# Side-chain replacements in an antibody Fv against ribosomal protein uS9

The target is small ribosomal subunit protein uS9 from Mesomycoplasma hyopneumoniae.

Target sequence: MNQPELSYYGTGRRKSSVARVTLKHGNGQFKINNRVAKEYLKSDILIKDALQPLSITNTVSEFNIRVNAHGGGISGQAGAIRLGIARALLKVSADYRPGLKVAGMLTRDARAKERKKFGLRKARRARQFSKR

Starting Fv, numbered sequentially along each chain: VH: QVQLVQSGAEVKKPGASVKVSCKGSGYDFGFYAIHWVRQAPGQRLEWIGEIAPGSGITKYNQKFKGRVTLTVDISASTAYMELSSLRSEDTAVYYCARNLLPPLVLKESEIWGQGTLVTVSS VL: DVVMTQSPLSLPVTPGEPASISCRSSQSLLSSNGNNYLNWYLQKPGQSPQLLIYGVSNRASGVPDRFSGSGSGTDFTLKISRVEAEDVGVYYCMQKSRYSATFGQGTKVEIK

Backbone model:
Amino acid sequence: MNQPELSYYGTGRRKSSVARVTLKHGNGQFKINNRVAKEYLKSDILIKDALQPLSITNTVSEFNIRVNAHGGGISGQAGAIRLGIARALLKVSADYRPGLKVAGMLTRDARAKERKKFGLRKARRARQFSKR
Amino acid sequence: QVQLVQSGAEVKKPGASVKVSCKGSGYDFGFYAIHWVRQAPGQRLEWIGEIAPGSGITKYNQKFKGRVTLTVDISASTAYMELSSLRSEDTAVYYCARNLLPPLVLKESEIWGQGTLVTVSS
Amino acid sequence: DVVMTQSPLSLPVTPGEPASISCRSSQSLLSSNGNNYLNWYLQKPGQSPQLLIYGVSNRASGVPDRFSGSGSGTDFTLKISRVEAEDVGVYYCMQKSRYSATFGQGTKVEIK
Repeated sequence: MNQPELSYYGTGRRKSSVARVTLKHGNGQFKINNRVAKEYLKSDILIKDALQPLSITNTVSEFNIRVNAHGGGISGQAGAIRLGIARALLKVSADYRPGLKVAGMLTRDARAKERKKFGLRKARRARQFSKR
Repeated sequence: QVQLVQSGAEVKKPGASVKVSCKGSGYDFGFYAIHWVRQAPGQRLEWIGEIAPGSGITKYNQKFKGRVTLTVDISASTAYMELSSLRSEDTAVYYCARNLLPPLVLKESEIWGQGTLVTVSS
Repeated sequence: DVVMTQSPLSLPVTPGEPASISCRSSQSLLSSNGNNYLNWYLQKPGQSPQLLIYGVSNRASGVPDRFSGSGSGTDFTLKISRVEAEDVGVYYCMQKSRYSATFGQGTKVEIK
């Protein structure tokens, strides 16, 4: 029985941008909304930003990346793609999680991560609000 | 400019270890994998392994299993290759390289260090 | 364990004439998911290797269009349409999988 080629799926969000990422083993092809990623993002900085999870895991040349993205601007979509790729990589192997986590690739926003970690300014403590 | 600069030549006795450094400049050092390749005198190129600087994830040629260690210091933009239990046949020029197999989506130049001669003799 | 075999091992050329180098792999490099790469390198006398062709047929940045790569499966070819004096050196093919990389023996191109 032949092994079918596996697809690894991840969804990322940033602000109003949503990116649905599919990884398959391949040779580093990168398409967004059926267009070559360079043509879609137009910025090498944004492309490198989106590819950071594959750089961290040393897998850039091992996957073809297909993305359906919508909402927000190109910069927001690049961030959404980055998160979607990171989540898809966790489906490939759980061994990628420590590196991705340390690099902050598994959170939507650094400010949101900081707020969750320390209790946000908006989070209420009964003692604080009862005294006001 | 983009470059990789390696440490100087070394002379070692059999059984010793050597640690070759490779300092990157002019680019985002943490983004690109560093590959290590050697060339014994008059011989073909031989791949040693690679390291992803952002995570420390390594892949090694099985020929060197247990004798080679690849590490990075991101803050110094420097990769290291340490080879232990040296033998005379480890005499070679050792190269570091960025993006030995560049991704098709990133058509950037592959950059090689200048090479480090390691001589193992008694 | 993929063995790469080049021919010829020595290739004397006259400037302005074409040159062709063959590279054969012990296993097919054609996979359904494209995990294997075939690259060509030039090592000029006294220099580090430099990438010429990646992914069988794509020229690296700054490589003149007189260099071309082709092939599939186990048989690959590097062609130089018109050899120039600065093209002398040793040419290597290399395969990379996600497990390892291996180089051919090299082909020494020199002016005759």

Every binding verdict here comes from scoring predicted structures, so neither structures nor outcomes are measured.

## VH glutamate 50 to asparagine, VL asparagine 35 to isoleucine

This pair is predicted to strengthen binding over the starting Fv and becomes the current lead. In CDR-H2, VH Asn50 hydrogen-bonds to target Asn58 just as glutamate does, but that target residue now also gains a backbone hydrogen bond from VH Ile57 and packing from VH Lys59. VL position 35, in CDR-L1, has no stable contact in either form. The contacts point toward CDR-H2, although this variant cannot separate the two replacements.

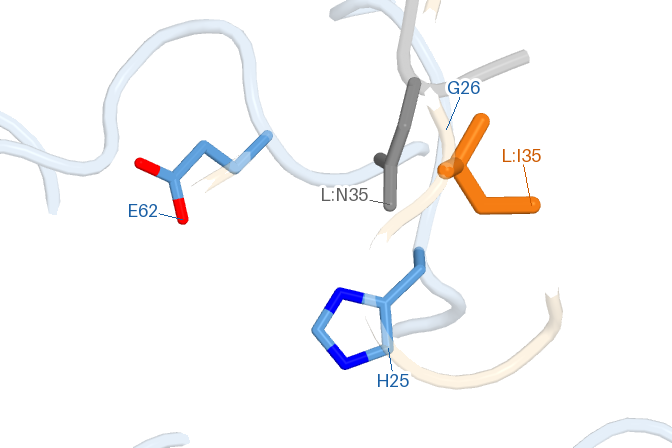
VL asparagine 35 to isoleucine, with the old side chain gray, the new one orange, and target His25, Gly26 and Glu62 blue. These views use one predicted model apiece and draw its polar contacts as dashes; some don't hold up in repeat predictions, and the text doesn't count them.

## VH glutamate 108 to tryptophan, VL tyrosine 37 to leucine

The variant ranks about level with the current lead and is set aside. VH Trp108, in CDR-H3, gives up the salt bridge to target Lys48 and only grazes Asp44, while VH Tyr32 loses its hydrogen bond to that lysine. VH Asp28 forms salt bridges to target Lys48 and Lys113, which may compensate. VL Leu37 rests against target Asn27, as tyrosine does.

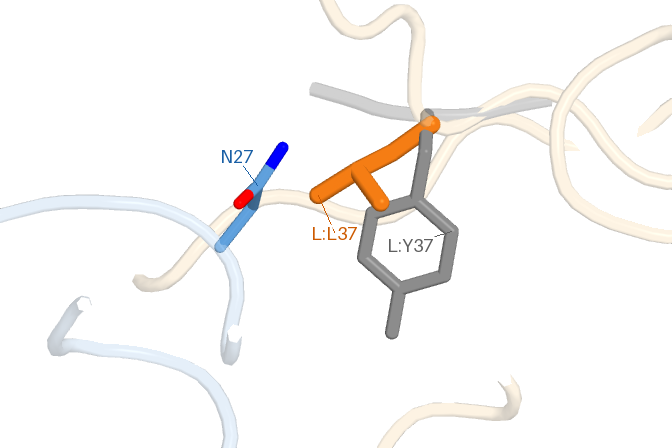
VL tyrosine 37 to leucine beside target Asn27, with the old binder overlaid on the new pose.

## VH asparagine 99 to lysine, VH proline 103 to aspartate

These CDR-H3 replacements are predicted to be beneficial together, and both are kept. The pose shifts: VH Asp103 lies against target Gln29, whereas proline only brushes Gly28 and Val60, and VH Val105 leaves target Phe30. VH position 99 has no consistent contact before or after, so any contribution from it is presumably indirect.

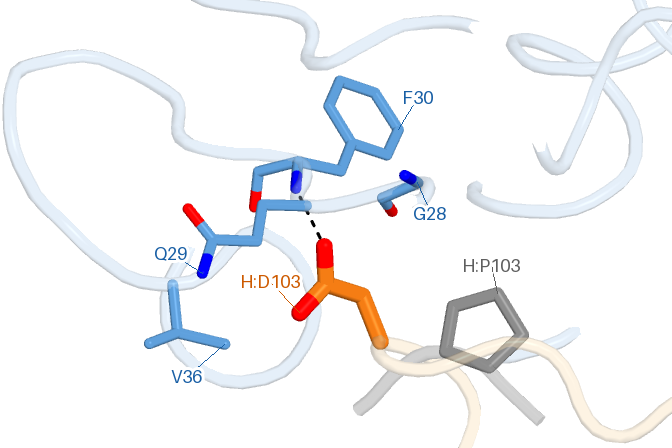
VH proline 103 to aspartate near target Gly28, Gln29 and Phe30, with the old binder overlaid on the new pose.

## VH isoleucine 57 to leucine, VH proline 102 to methionine

Predicted binding weakens, so the current lead stands. VH Leu57 retains the backbone hydrogen bond to target Asn58 but stops packing against it. VH Met102 loses proline's light contact with target Asn27 and Gly28. As the pose moves, CDR-H3 trades target Val60 and Gln29 for Phe30 and Ile47, and VH Glu108 approaches the like-charged target Asp44. Removing proline may loosen the loop, but either replacement could be responsible.

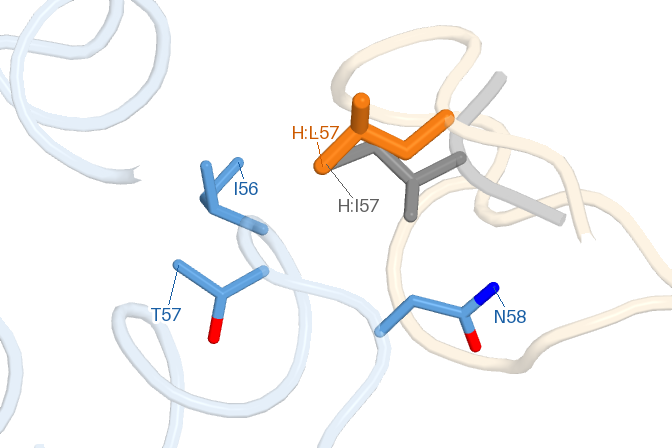
VH isoleucine 57 to leucine beside target Ile56, Thr57 and Asn58.

## VH aspartate 103 to proline

Restoring proline is predicted to be neutral, and aspartate stays. In a shifted pose, VH Pro103 meets target Phe30 and Leu51 instead of Gln29, which now hydrogen-bonds to VL Asn33. Since aspartate appears dispensable, the earlier gain probably owes more to VH Lys99, though no direct contact explains it.

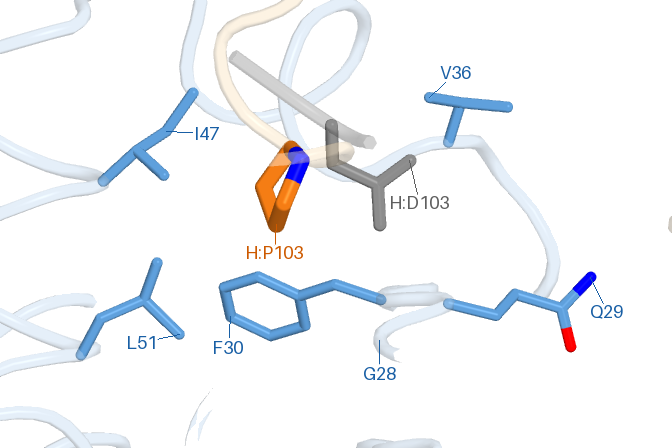
VH aspartate 103 to proline among target Gln29, Phe30, Ile47 and Leu51.

## VH alanine 33 to proline, VH glycine 54 to lysine

This variant scores above the current lead and replaces it. In CDR-H2, VH Lys54 reaches target Ile56, where glycine has no lasting contact, plausibly using the hydrocarbon part of its side chain. VH Pro33 skims target Asn58 as alanine does and might stiffen CDR-H1. VH Asp103 also gains contact with target Gly28. Neither replacement can be credited alone.

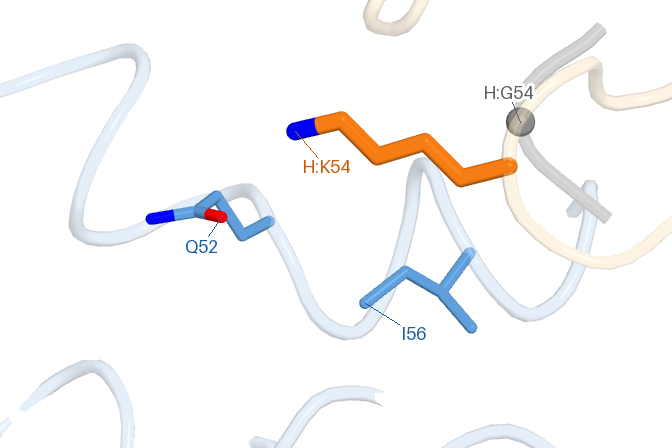
VH glycine 54 to lysine with target Gln52 and Ile56.

## VH leucine 101 to isoleucine, VL tyrosine 37 to arginine

Predicted binding is essentially unchanged, and neither replacement is kept. VH Ile101 sits more fully against target Val60 than leucine does and adds Ser61. VL Arg37 keeps the packing against target Asn27 and hydrogen-bonds to it and to the Gly26 backbone. Losses may offset these gains, including the VH Tyr32 hydrogen bond to target Lys48 and the VH Lys54 contact with target Ile56.

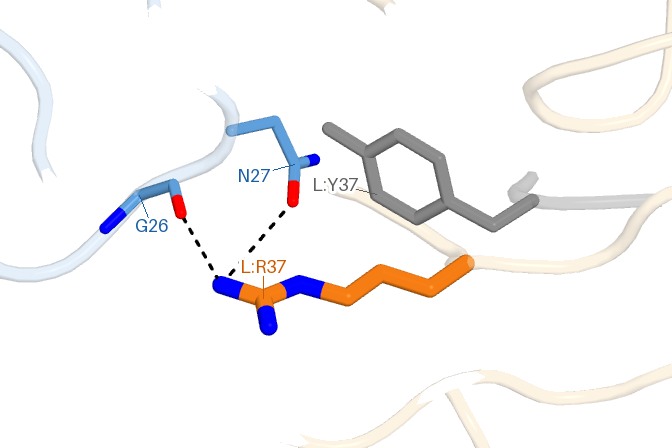
VL tyrosine 37 to arginine beside target Gly26 and Asn27.

## VH isoleucine 57 to leucine, VL tyrosine 37 to arginine

The combination ranks alongside the current lead, which stays. VH Leu57 again loses packing against target Asn58. VL Arg37 exchanges tyrosine's contact with target Asn27 for hydrogen bonds to the Gly26 and Ser61 backbones. VL Lys96 gains a hydrogen bond to target Ser61, while VL Arg98 loses one to target His25. Leucine thus seems tolerable here, casting some suspicion on VH Met102 in the earlier pairing.

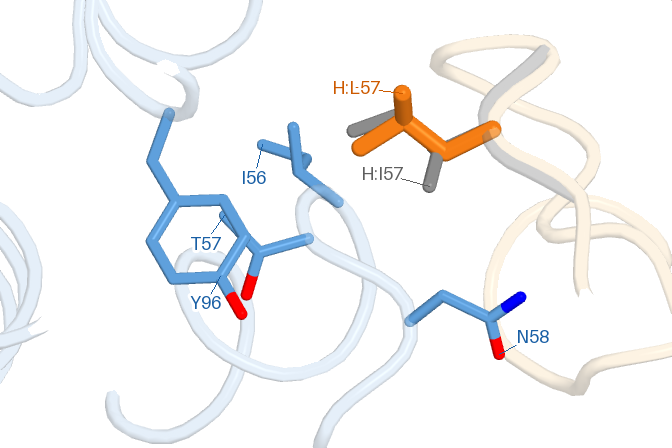
VH isoleucine 57 to leucine with target Ile56, Thr57, Asn58 and Tyr96.

## VH aspartate 103 to asparagine

This variant is predicted to bind slightly more tightly and becomes the current lead. Aspartate lies against target Asn27 and Gly28, whereas asparagine hydrogen-bonds to the Asn27 backbone and contacts Gly28 and Gln29. Unlike a carboxylate, the amide can donate a hydrogen bond, which may explain the small gain. Elsewhere, VL Ile35 picks up target Gln29 and VH Lys54 leaves target Ile56.

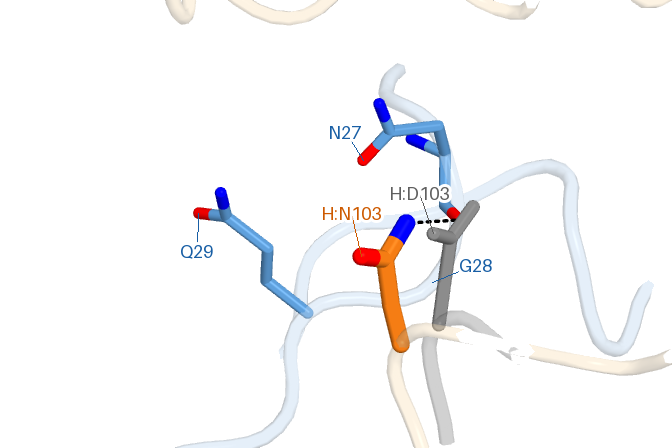
VH aspartate 103 to asparagine beside target Asn27, Gly28 and Gln29.

## VH asparagine 50 to glutamate, VL isoleucine 35 to asparagine

Undoing the first pair is predicted to be deleterious, so the reversal is dropped. VL Asn35 hydrogen-bonds to target Asn27 and Gln29, where isoleucine only packs. VH Glu50 still hydrogen-bonds to target Asn58, but that residue loses its contacts with VH Ile57 and its packing with VH Lys59, mirroring the first variant.

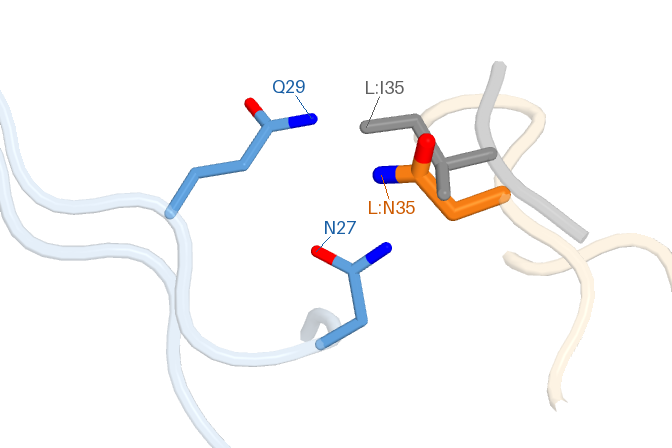
VL isoleucine 35 to asparagine with target Asn27 and Gln29.

## VH asparagine 103 to phenylalanine, VL asparagine 33 to tyrosine

Together, the two aromatics are predicted to be neutral and are not carried forward. VH Phe103 covers target Asn27 and Gln29 but cannot make asparagine's hydrogen bond. In CDR-L1, VL Tyr33 replaces glancing contacts with packing against target Gln29, Asn64 and Arg66. The added surface may merely balance the lost bond.

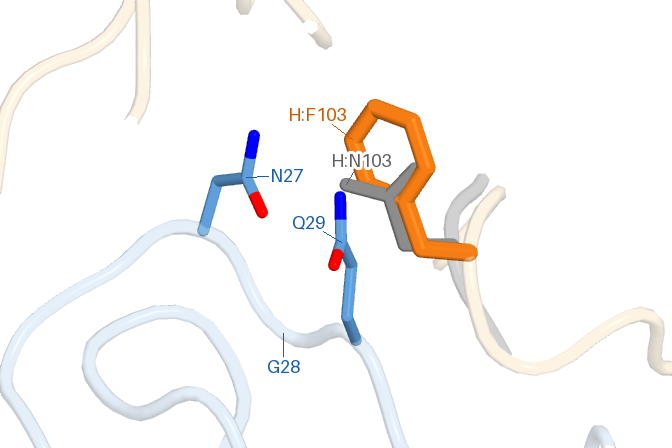
VH asparagine 103 to phenylalanine beside target Asn27, Gly28 and Gln29.

## VH asparagine 103 to proline, VH leucine 104 to glutamine

The ranking hardly moves, leaving the current lead in place. VH Pro103 keeps none of asparagine's contacts, and VH Gln104 gives up leucine's hydrophobic packing against target Phe30 and Leu51. VH Pro102 settles against target Asn27, Gly28 and Ser61, suggesting that CDR-H3 can compensate through neighbouring residues.

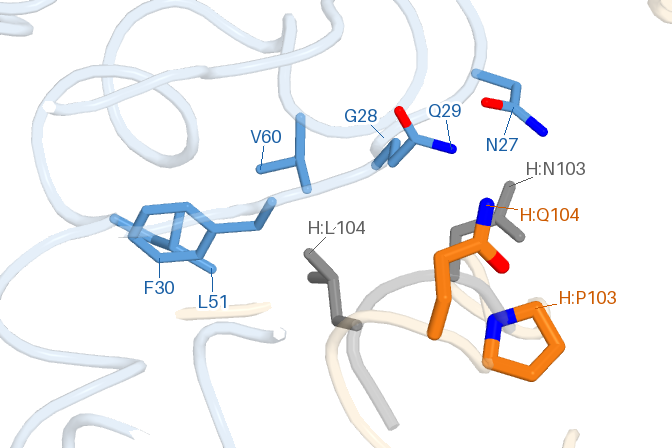
VH asparagine 103 to proline and leucine 104 to glutamine near target Asn27, Gln29, Phe30 and Leu51.

## VH asparagine 50 to threonine, VH asparagine 103 to serine

This variant scores below the current lead and is discarded. VH Thr50 loses the hydrogen bond to target Asn58, and VH Ile57 stops packing there. VH Ser103 loses the bond to the target Asn27 backbone and makes only faint contacts. Both hydroxyl side chains may be too short to stand in for an amide, though their separate costs are unknown.

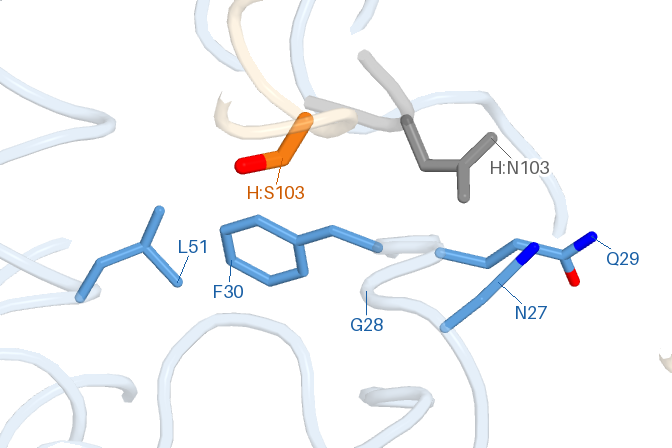
VH asparagine 103 to serine with target Asn27, Gly28, Phe30 and Leu51.

## VH lysine 59 to tyrosine, VL isoleucine 35 to glutamine

No clear change in binding is predicted, so the current lead remains. VH Tyr59 stays against target Asn58 but loses lysine's hydrogen bond to that backbone and its salt bridge to target Glu62. VL Lys96 now pairs with that glutamate, possibly covering the loss. VL Gln35 swaps packing against target Asn27 and Gln29 for a hydrogen bond to the former.

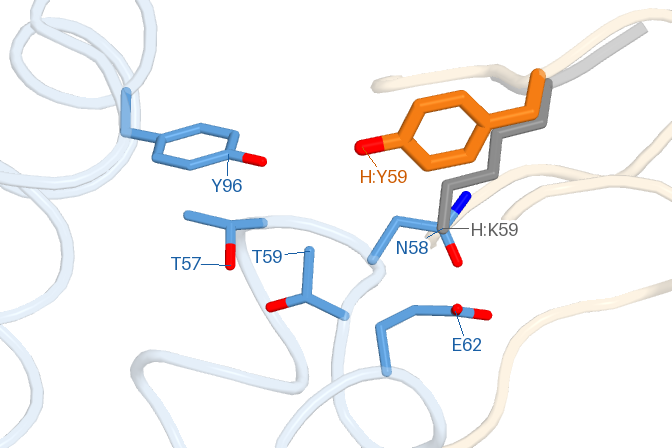
VH lysine 59 to tyrosine near target Thr57, Asn58 and Glu62.

## VH asparagine 50 to glutamate

On its own, this replacement is predicted to weaken binding, and asparagine is retained. The hydrogen bond to target Asn58 survives, yet VH Ile57 again loses its backbone bond and packing there, and VH Lys59 its packing. New hydrogen bonds from VH Asn103 apparently do not compensate. This isolates VH position 50 and suggests that a neutral amide seats target Asn58 against CDR-H2 better than a longer, charged side chain.

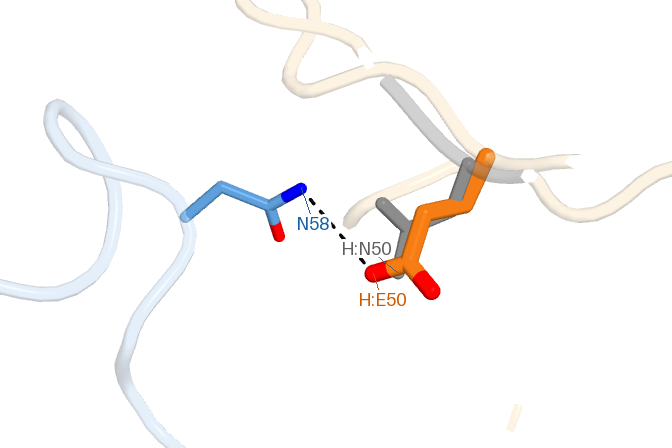
VH asparagine 50 to glutamate beside target Asn58.

## VH isoleucine 51 to glutamine, VH alanine 52 to histidine

The variant ranks far worse and is rejected. VH Ala52 fits against target Asn58, whereas histidine engages target Ser55 and Ile56, and VH Gln51 loses isoleucine's marginal contact. The pose shifts, breaking the hydrogen bonds from VH Asn50 to target Asn58 and from VH Ser55 to the target Ile56 backbone. Histidine may be too bulky, or glutamine may unsettle CDR-H2.

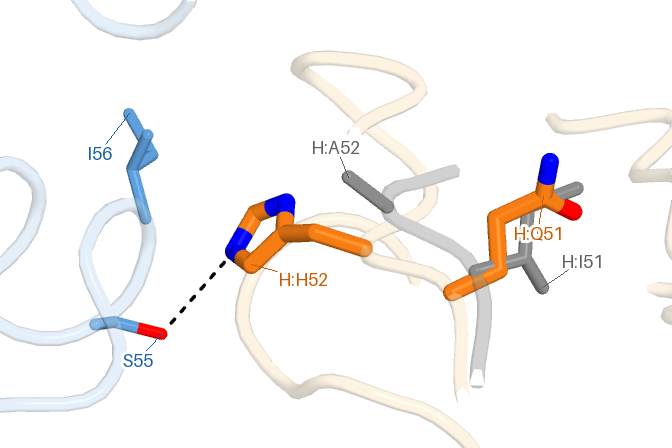
VH isoleucine 51 to glutamine and alanine 52 to histidine near target Ser55 and Ile56, with the old binder overlaid on the new pose.

## The final design and what the predictions favor

The best design is the lead established by VH aspartate 103 to asparagine, and it ranks far better than the start. It carries VH Pro33, Asn50, Lys54, Lys99 and Asn103, plus VL Ile35.

Final sequence: VH: QVQLVQSGAEVKKPGASVKVSCKGSGYDFGFYPIHWVRQAPGQRLEWIGNIAPKSGITKYNQKFKGRVTLTVDISASTAYMELSSLRSEDTAVYYCARKLLPNLVLKESEIWGQGTLVTVSS VL: DVVMTQSPLSLPVTPGEPASISCRSSQSLLSSNGINYLNWYLQKPGQSPQLLIYGVSNRASGVPDRFSGSGSGTDFTLKISRVEAEDVGVYYCMQKSRYSATFGQGTKVEIK

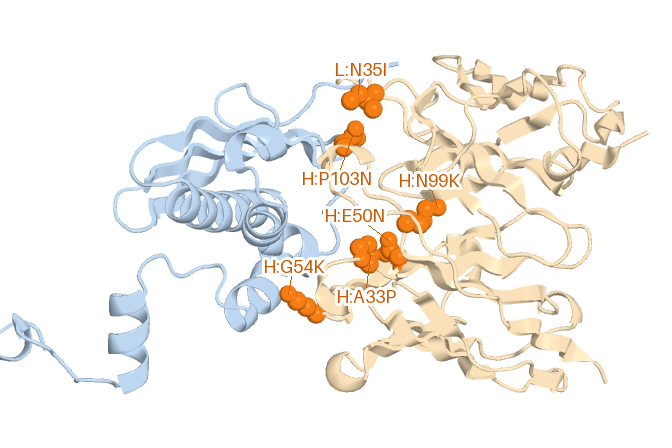
The final complex, with the target pale blue, the binder pale orange and side chains that differ from the start as orange spheres.

The predictions most clearly favor a close CDR-H2 fit around target Asn58: a neutral amide at VH 50, supported by small Ala52, aliphatic Ile57 and Lys59, which also pairs with target Glu62. VH Phe31 and Tyr32 supply aromatic packing along the target helix bearing Lys48, and VH Glu108 gives that lysine an acidic partner.

CDR-H3 is more forgiving. Hydrophobic VH Leu101, Leu104 and Leu106 contact target Val60, Phe30 and Ile47 respectively, asparagine is slightly preferred to aspartate at VH 103, and VH Lys99 may help indirectly. VL Ile35 and Arg98 add contacts around target Asn27 and His25.

The predictions disfavor glutamate at VH 50 and, as pairs, VH Thr50 with Ser103, Leu57 with Met102, and especially Gln51 with His52. Each of these loosens the modelled contacts around target Asn58, making that fit the first thing to preserve.